The target is the large ribosomal subunit protein bL9 from Halorhodospira halophila.

Target sequence: MELILLEKVSNLGNLGDRVRVRPGYGRNYLLPYGKAKMATEENIRYFEERRAELEKAAREAEQAAQARLEQLQELTLTIKAKVGEQGKLFGSVGPADIAEAAEQAGVELARREVRMPEGPIRVAGEYDVQVSLYTDVEGTVKVVVEGDAS

Starting minibinder sequence: SIKEDIKSLKRLLQLAKEPKELNEELELYIEDLAEIIMEYPEIDEEDADIAFGILNELHVLGKLTEEQRKRLVKVVKNIIKQLEEILEEEEANQ

Folding the sequences together gives this model.
Amino acid sequence: MELILLEKVSNLGNLGDRVRVRPGYGRNYLLPYGKAKMATEENIRYFEERRAELEKAAREAEQAAQARLEQLQELTLTIKAKVGEQGKLFGSVGPADIAEAAEQAGVELARREVRMPEGPIRVAGEYDVQVSLYTDVEGTVKVVVEGDAS
Amino acid sequence: SIKEDIKSLKRLLQLAKEPKELNEELELYIEDLAEIIMEYPEIDEEDADIAFGILNELHVLGKLTEEQRKRLVKVVKNIIKQLEEILEEEEANQ
Repeated sequence: MELILLEKVSNLGNLGDRVRVRPGYGRNYLLPYGKAKMATEENIRYFEERRAELEKAAREAEQAAQARLEQLQELTLTIKAKVGEQGKLFGSVGPADIAEAAEQAGVELARREVRMPEGPIRVAGEYDVQVSLYTDVEGTVKVVVEGDAS
Repeated sequence: SIKEDIKSLKRLLQLAKEPKELNEELELYIEDLAEIIMEYPEIDEEDADIAFGILNELHVLGKLTEEQRKRLVKVVKNIIKQLEEILEEEEANQ
């Protein structure tokens, strides 16, 4: 299946690239999600007429995400939680808690932008928590989970 | 890296097994599954098609049925095995 990309797709290509993909990937993801169109002569012509506008919008979105990432990387997010033996939390610190801490520190961060592949934090300590703000705009934010007097 | 991709799929497997409603984290890892499948052409085409179909149904319906959640668990397990085999072959050939 040959498509033209309407946005950057990680490990596949950039906006405007013509790509060849597994038919299921195109039919069930790229096309329905609006990330690509069939590489027909009509769609290619339509895209080329709008290329500068689409590229400008994509650049502005990427630049805004990069600026937000740089702000996050300058922060250390401190979250206080009740702890028991050996610093174990009575609950956990998940993506929602980290997003809220970032908002309180003045930087916009949505829950879906926080990546915790090992699950929520359950022990007090210092962590580098992954964030993904835009396609290929990824990094970490420092999170310190401190024990609180009960 | 293939080790990081396996870790992401194991997290997806964990989330898919939990008897909770669909959340933003689960959706994010299902999208990552689709991207991982594209990175590794060695992944079985039938497993790839099942995973892509689940992603489309999530997009259309805004939720996963219990049947689709069970299918997701099965296909993610199969794909993890396939990536682990690729990793073992690469390490054995060094």

All structures and binding outcomes here are computed predictions, and none has been checked by experiment.

The first variant puts phenylalanine in place of Glu35 in the binder's second helix. The starting design, our baseline, has no reliable placement on the target, so the glutamate has no assignable partners. The swap is predicted to be damaging. The variant cannot be placed reliably either, so contacts do not explain the cost of trading a charge for an aromatic ring.

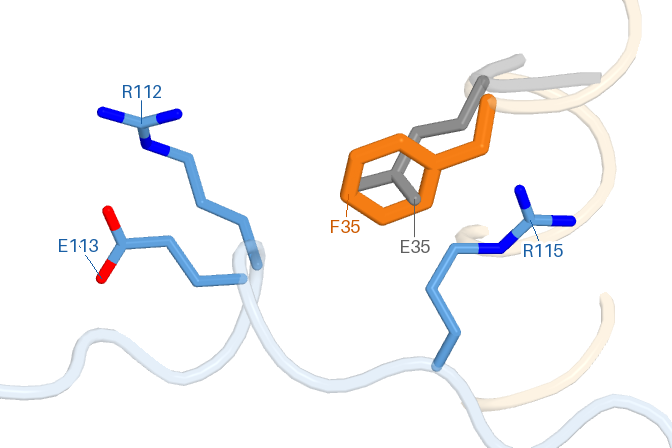
Phenylalanine (orange) in place of Glu35 (gray), with target Arg112, Glu113 and Arg115 (blue) and the old binder laid onto the new pose. Each close-up shows one of several predicted models, with close polar atoms joined by dashes; the discussion ignores those that don't recur across predictions.

Three swaps come together next: leucine in place of Glu25 and alanine in place of Glu31 in helix 2, and tyrosine in place of His59 in helix 3. The old residues' partners are likewise unknown. Predicted affinity falls. The binding position remains uncertain, and the removal of two charges cannot be separated from the larger ring.

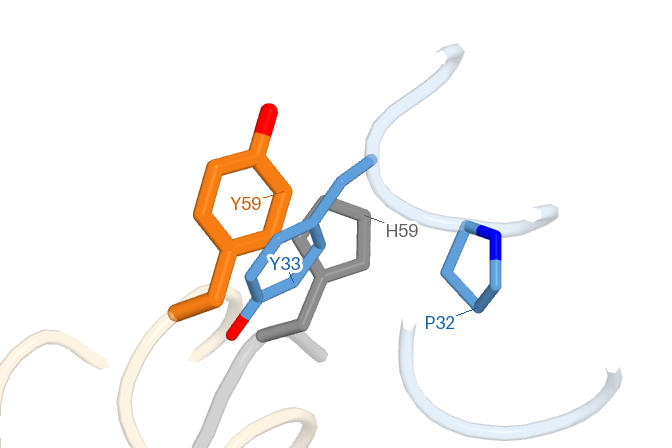
Tyrosine in place of His59, with target Pro32 and Tyr33.

Again from the start, helix 2 takes aspartate in place of Leu28 and isoleucine in place of Met38, while helix 3 takes glutamate in place of Ala48. By the model, this variant is less likely to bind. Aspartate and isoleucine generally suit helices less well than the residues they replace, which might contribute, but there is no dependable interface to inspect.

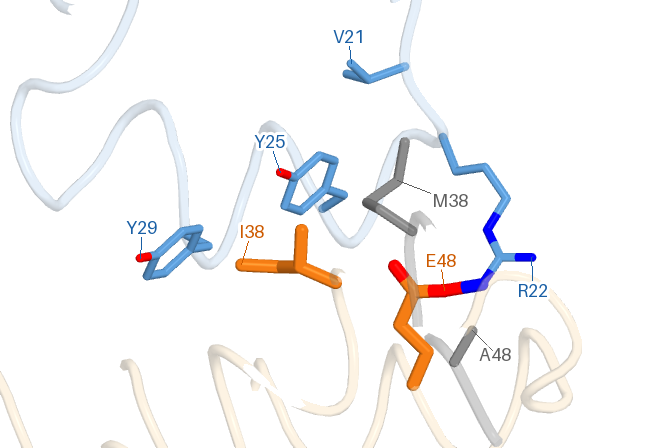
Isoleucine in place of Met38 and glutamate in place of Ala48, with target Val21, Arg22, Tyr25 and Tyr29.

Another variant of the starting binder has valine in place of Tyr29 and tyrosine in place of Glu39, both in helix 2, plus leucine in place of His59. The combination is expected to reduce affinity. No clear binding arrangement emerges, and no single swap can take the blame.

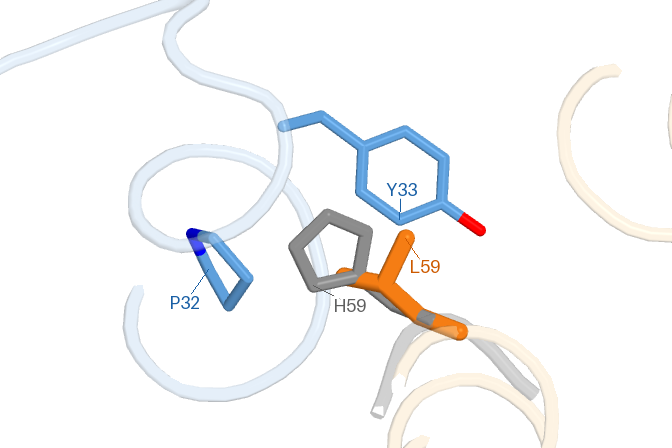
Leucine in place of His59, with target Pro32 and Tyr33.

Tyrosine in place of His59 returns, now paired with leucine in place of Ala34 in helix 2. The modelled interaction gets weaker than the baseline's. Both swaps add bulk, so crowding is conceivable, though the binder's position is too uncertain to show it.

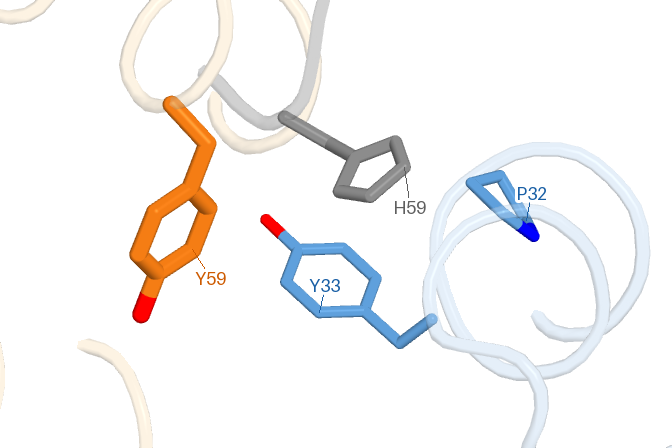
Tyrosine in place of His59, drawn with target Pro32 and Tyr33.

A single swap follows, asparagine in place of Met38, another helix 2 residue without assignable partners. Predicted affinity rises, and this variant becomes the baseline. The binder now has a well-defined position, with its Asn38 resting against target Tyr25. A short polar amide may fit beside that ring better than a long, greasy methionine. The earlier isoleucine variant agrees with this reading, although it carries other swaps too.

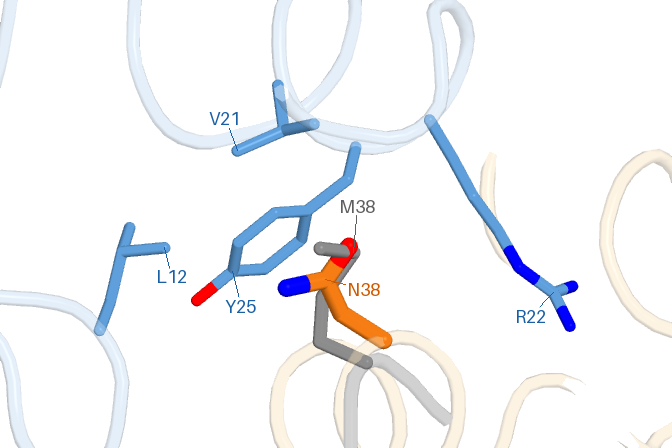
Asparagine in place of Met38, with target Leu12, Val21, Arg22 and Tyr25.

With Asn38 retained, the binder receives lysine in place of Glu31 and valine in place of Leu55. The glutamate lies against target Tyr29 and Tyr33 and forms a salt bridge with target Arg112, while the leucine, in helix 3, touches target Tyr29. The pair is predicted to be advantageous, and both swaps join the baseline. Lys31 keeps only the contact with target Tyr33. Val55 meets both target tyrosines, and its backbone hydrogen-bonds to Tyr33. A closer fit around the rings may outweigh the lost salt bridge, but neither swap is tested alone.

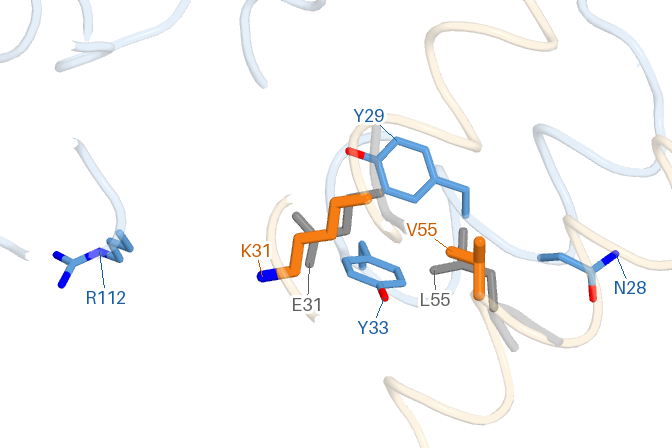
Valine in place of Leu55 and lysine in place of Glu31, with target Asn28, Tyr29, Tyr33 and Arg112.

Next come isoleucine in place of Glu35 and aspartate in place of Glu45. Binder Glu35 both touches and hydrogen-bonds to target Tyr29, whereas Glu45, in helix 3, only grazes target Arg22. The modelled interaction weakens. Asp45 gains a salt bridge with that arginine, and the binder's own Tyr29 reaches target Pro117. However, Ile35 meets target Tyr29 without a hydrogen bond, and binder Val55 loses contact with that ring. The losses around this tyrosine plausibly matter more than the gains elsewhere.

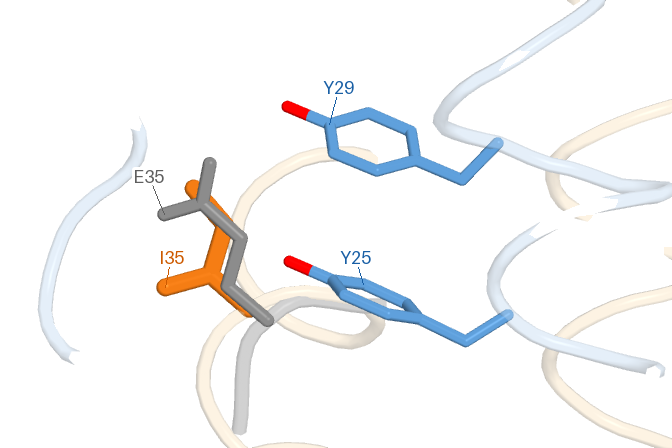
Isoleucine in place of Glu35, with target Tyr25 and Tyr29.

The following variant spans helices 1, 2 and 3, with arginine in place of Lys7, valine in place of Ile37 and glycine in place of Asn56. In the baseline, Lys7 forms a salt bridge with target Glu118, Ile37 brushes target Arg22, and Asn56 sits against target Asn28 and hydrogen-bonds to it. Predicted affinity stays about level, so the baseline stands. Arg7 skims target Pro117 and Glu118, while Val37 and Gly56 have only faint contact with the old partners. Binder Tyr29 loses its hydrogen bond to the backbone of target Met116, binder Pro41 its backbone hydrogen bond to target Arg22, and binder Glu39 its packing against target Asn11. The contacts do not explain why these losses cost so little.

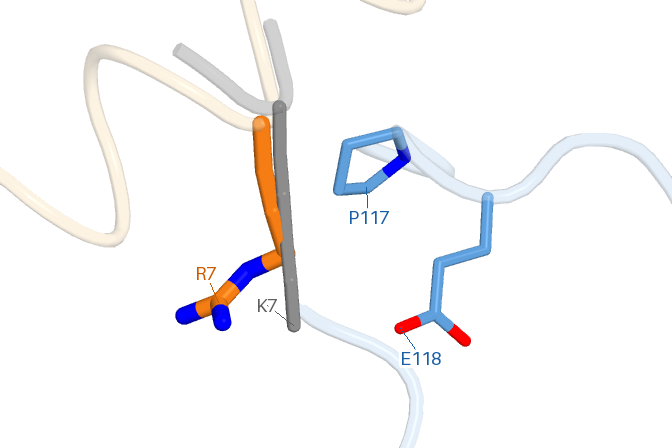
Arginine in place of Lys7, with target Pro117 and Glu118.

Arginine in place of Lys7 and glycine in place of Asn56 now appear as a pair, altering the same links to target Glu118 and Asn28. They are predicted to be tolerated, with no clear gain, and are not kept. Arg7 lies along target Pro117 and Glu118, and Gly56 hardly reaches target Asn28. Binder Arg11 leaves target Gly119, and the hydrogen bond to target Met116 again disappears. The polar links of Lys7 and Asn56 seem dispensable.

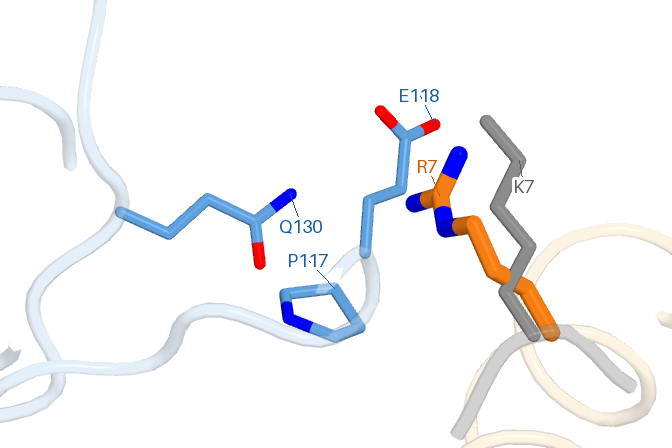
Arginine in place of Lys7, with target Pro117, Glu118 and Gln130.

Another variant combines glutamate in place of Leu28, methionine in place of Asn56 and leucine in place of His59. Leu28 rests on target Arg115, and Asn56 bonds to target Asn28. His59 sits against target Pro32 and Tyr33, hydrogen-bonding to the proline's backbone. Predicted affinity falls sharply, and the binder can no longer be placed with confidence. Leucine's side chain cannot supply histidine's hydrogen bond, and methionine may crowd its neighbours, but the causes cannot be separated.

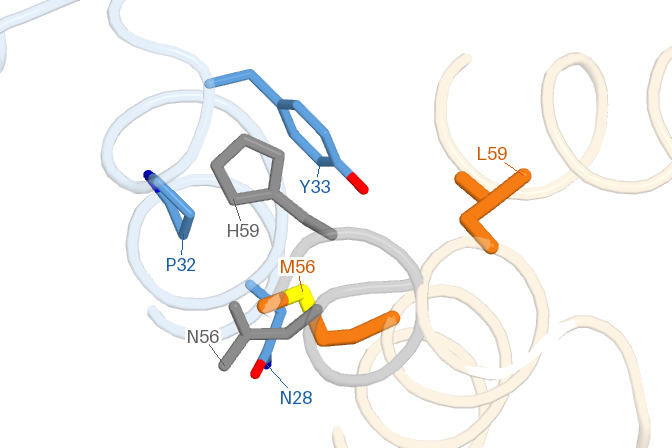
Methionine in place of Asn56 and leucine in place of His59, with target Asn28, Pro32 and Tyr33.

Arginine in place of Lys7, the partner of target Glu118, is then tested alone. The model finds it about as likely to bind as the baseline, which stays. Arg7 preserves the salt bridge and lies against target Pro117 and Glu118, consistent with one long positive side chain standing in for another. Binder Arg11, Tyr29 and Val55 lose their respective links to target Gly119, Met116 and Tyr29, with little net effect.

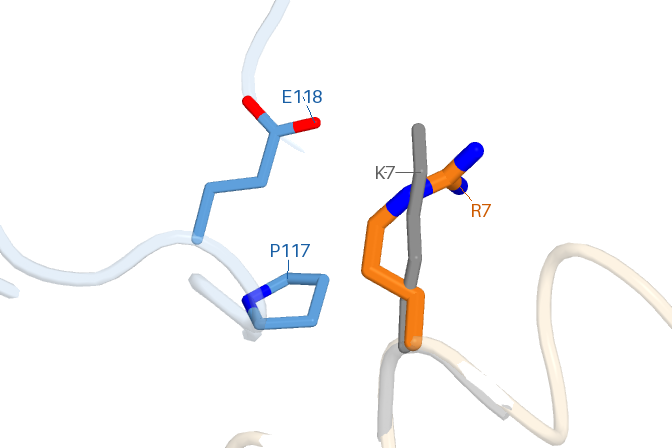
Arginine in place of Lys7, drawn with target Pro117 and Glu118.

The next set is tryptophan in place of Leu28, phenylalanine in place of Glu35 and, in helix 3, serine in place of Gly53. The old residues respectively touch target Arg115, hydrogen-bond to target Tyr29 and graze target Asn28. These swaps are expected to reduce affinity. Trp28 contacts target Arg112 and Arg115 and hydrogen-bonds to the former's backbone, Ser53 stays marginal, and contacts appear elsewhere with target Pro95, Pro117 and Gln130. Yet Phe35 meets target Tyr29 without a hydrogen bond, and binder Ala34 loses that ring. As with isoleucine at position 35, a poorer fit at this tyrosine may outweigh the additions.

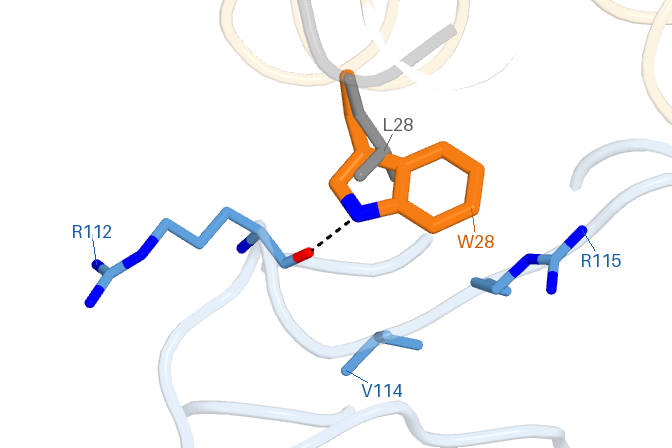
Tryptophan in place of Leu28, with target Arg112, Val114 and Arg115.

In the binder's helix 4, alanine in place of Glu88 changes a residue with no persistent target contact. The swap is predicted to be damaging. Alanine makes no lasting contact either, but the hydrogen bonds from binder Tyr29 to target Met116 and binder Pro41 to target Arg22 vanish. Both are also missing from a tolerated variant, so the cause remains unclear.

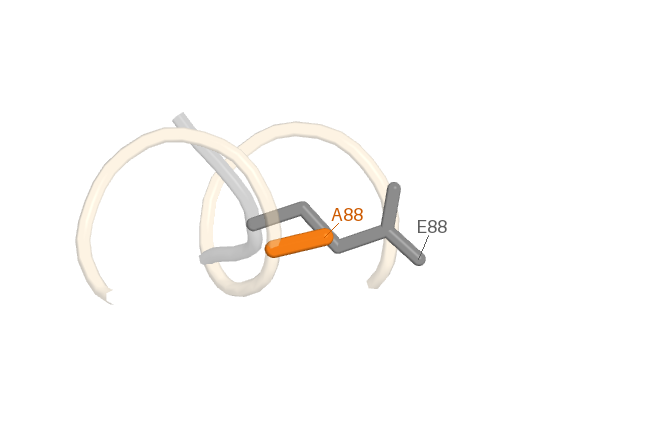
Alanine in place of Glu88, with no target residue near enough to draw.

Threonine in place of Lys31 changes a binder residue that leans on target Tyr33. The modelled interaction is essentially unchanged, and lysine stays in the baseline. Threonine touches the same ring, while binder Glu24 gains a hydrogen bond to the backbone of target Arg112 and the bond to target Met116 is lost. Position 31 apparently does not need a positive charge.

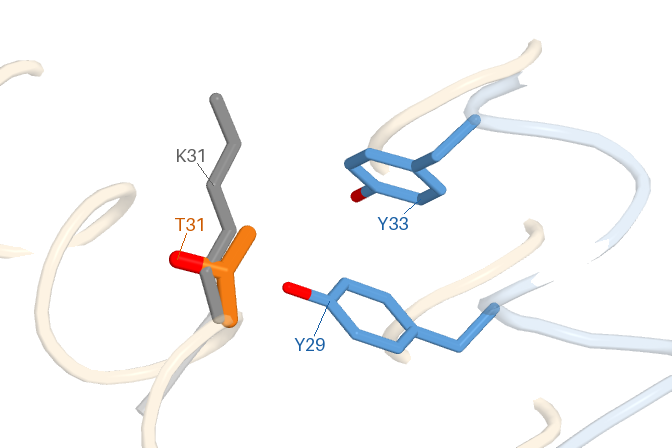
Threonine in place of Lys31, with target Tyr29 and Tyr33.

Arginine in place of Lys7 and glycine in place of Asn56 return, accompanied by isoleucine in place of Gln68. Lys7 and Asn56 engage target Glu118 and Asn28, while Gln68, in helix 4, has no regular target partner. Predicted affinity rises greatly, and all three swaps enter the baseline. The contacts offer no explanation: Arg7 only brushes target Pro117 and Glu118, Gly56 grazes target Asn28, Ile68 finds no lasting partner, and hydrogen bonds to target Met116, Arg22 and Tyr33 are lost. Since the other two swaps are neutral as a pair, Ile68 appears to make the difference in their company, perhaps by improving packing within the binder.

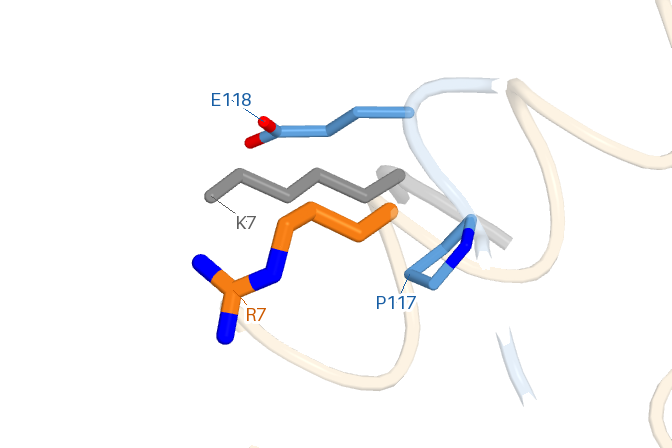
Arginine in place of Lys7, shown with target Pro117 and Glu118.

On this baseline, histidine in place of Glu39 replaces a side chain that hydrogen-bonds to target Asn11. The swap is predicted to be tolerated, without an advantage, and is not carried forward. His39 rests against the same asparagine, binder Arg7 settles onto target Pro117, and binder Glu24 gains contact with target Arg111 and a salt bridge with target Arg112. These additions may offset the missing hydrogen bond.

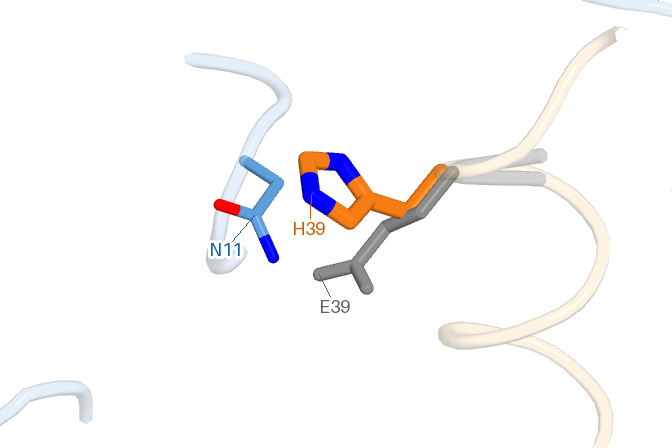
Histidine in place of Glu39, with target Asn11.

Leucine in place of Arg7 and serine in place of Gly56 alter two light contacts, the former with target Pro117 and Glu118 and the latter with target Asn28. By the model, this variant is far less likely to bind. Leu7 remains peripheral, Ser56 sits against target Asn28, and binder Ala34 loses target Tyr25. Removing a positive charge near target Glu118 may hurt, as may a shift at that tyrosine. Serine's size alone is an unconvincing cause, since position 56 accommodates the larger asparagine in earlier baselines.

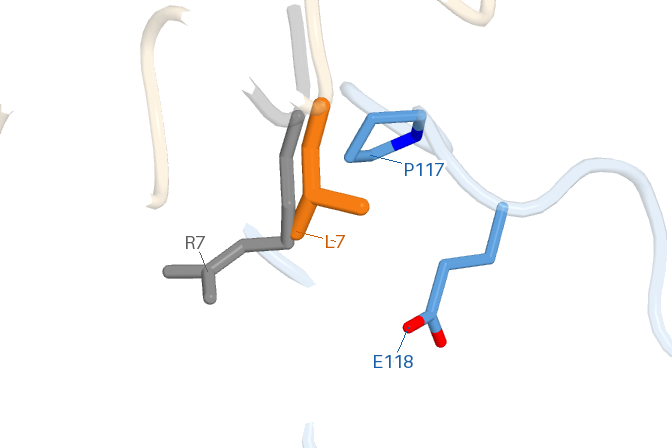
Leucine in place of Arg7, with target Pro117 and Glu118.

The best design overall differs from the start by carrying Arg7, Lys31, Asn38, Val55, Gly56 and Ile68. Its interface is confidently predicted, and its modelled interaction is far stronger than the starting design's.

Final sequence: SIKEDIRSLKRLLQLAKEPKELNEELELYIKDLAEIINEYPEIDEEDADIAFGIVGELHVLGKLTEEIRKRLVKVVKNIIKQLEEILEEEEANQ

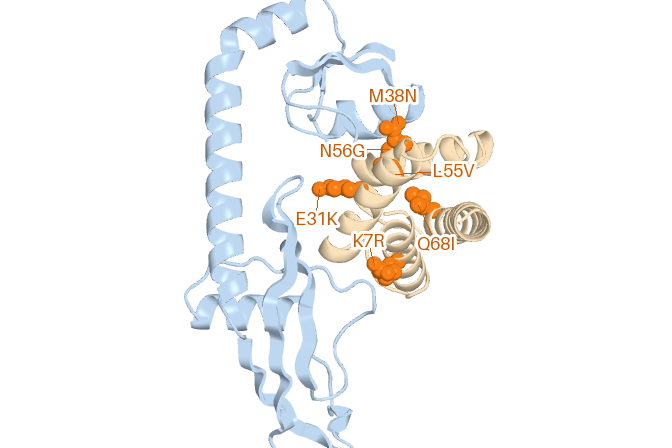
The whole final complex, with the target pale blue, the binder pale orange and side chains that differ from the start as orange spheres.

The predictions favor a binder whose second and third helices fit around target Tyr25, Tyr29 and Tyr33. On the binder, that means a compact polar asparagine at 38, the best-isolated improvement, along with a small alanine at 34 and a hydrogen-bonding glutamate at 35. Lysine at 31 and valine at 55 are favored together, with threonine also tolerated at 31. Binder His59 supplies a ring and a hydrogen bond at target Pro32 and Tyr33. Every variant replacing it has lower predicted affinity, though none changes it alone. The aromatic binder Phe52, never varied, covers target Gly24, Tyr25 and Asn28.

Around this centre, binder Leu28 and Asp32 offer target Arg115 nonpolar packing and a negative charge, and glutamate or histidine at binder position 39 suits target Asn11. The predictions also lean toward a positive side chain at binder position 7 and, away from the interface, favor keeping Glu88 and adding Ile68 alongside Arg7 and Gly56. They disfavor the variants with nonpolar residues at 35 or 38, and those that gain outlying contacts while loosening the fit around the target's tyrosines.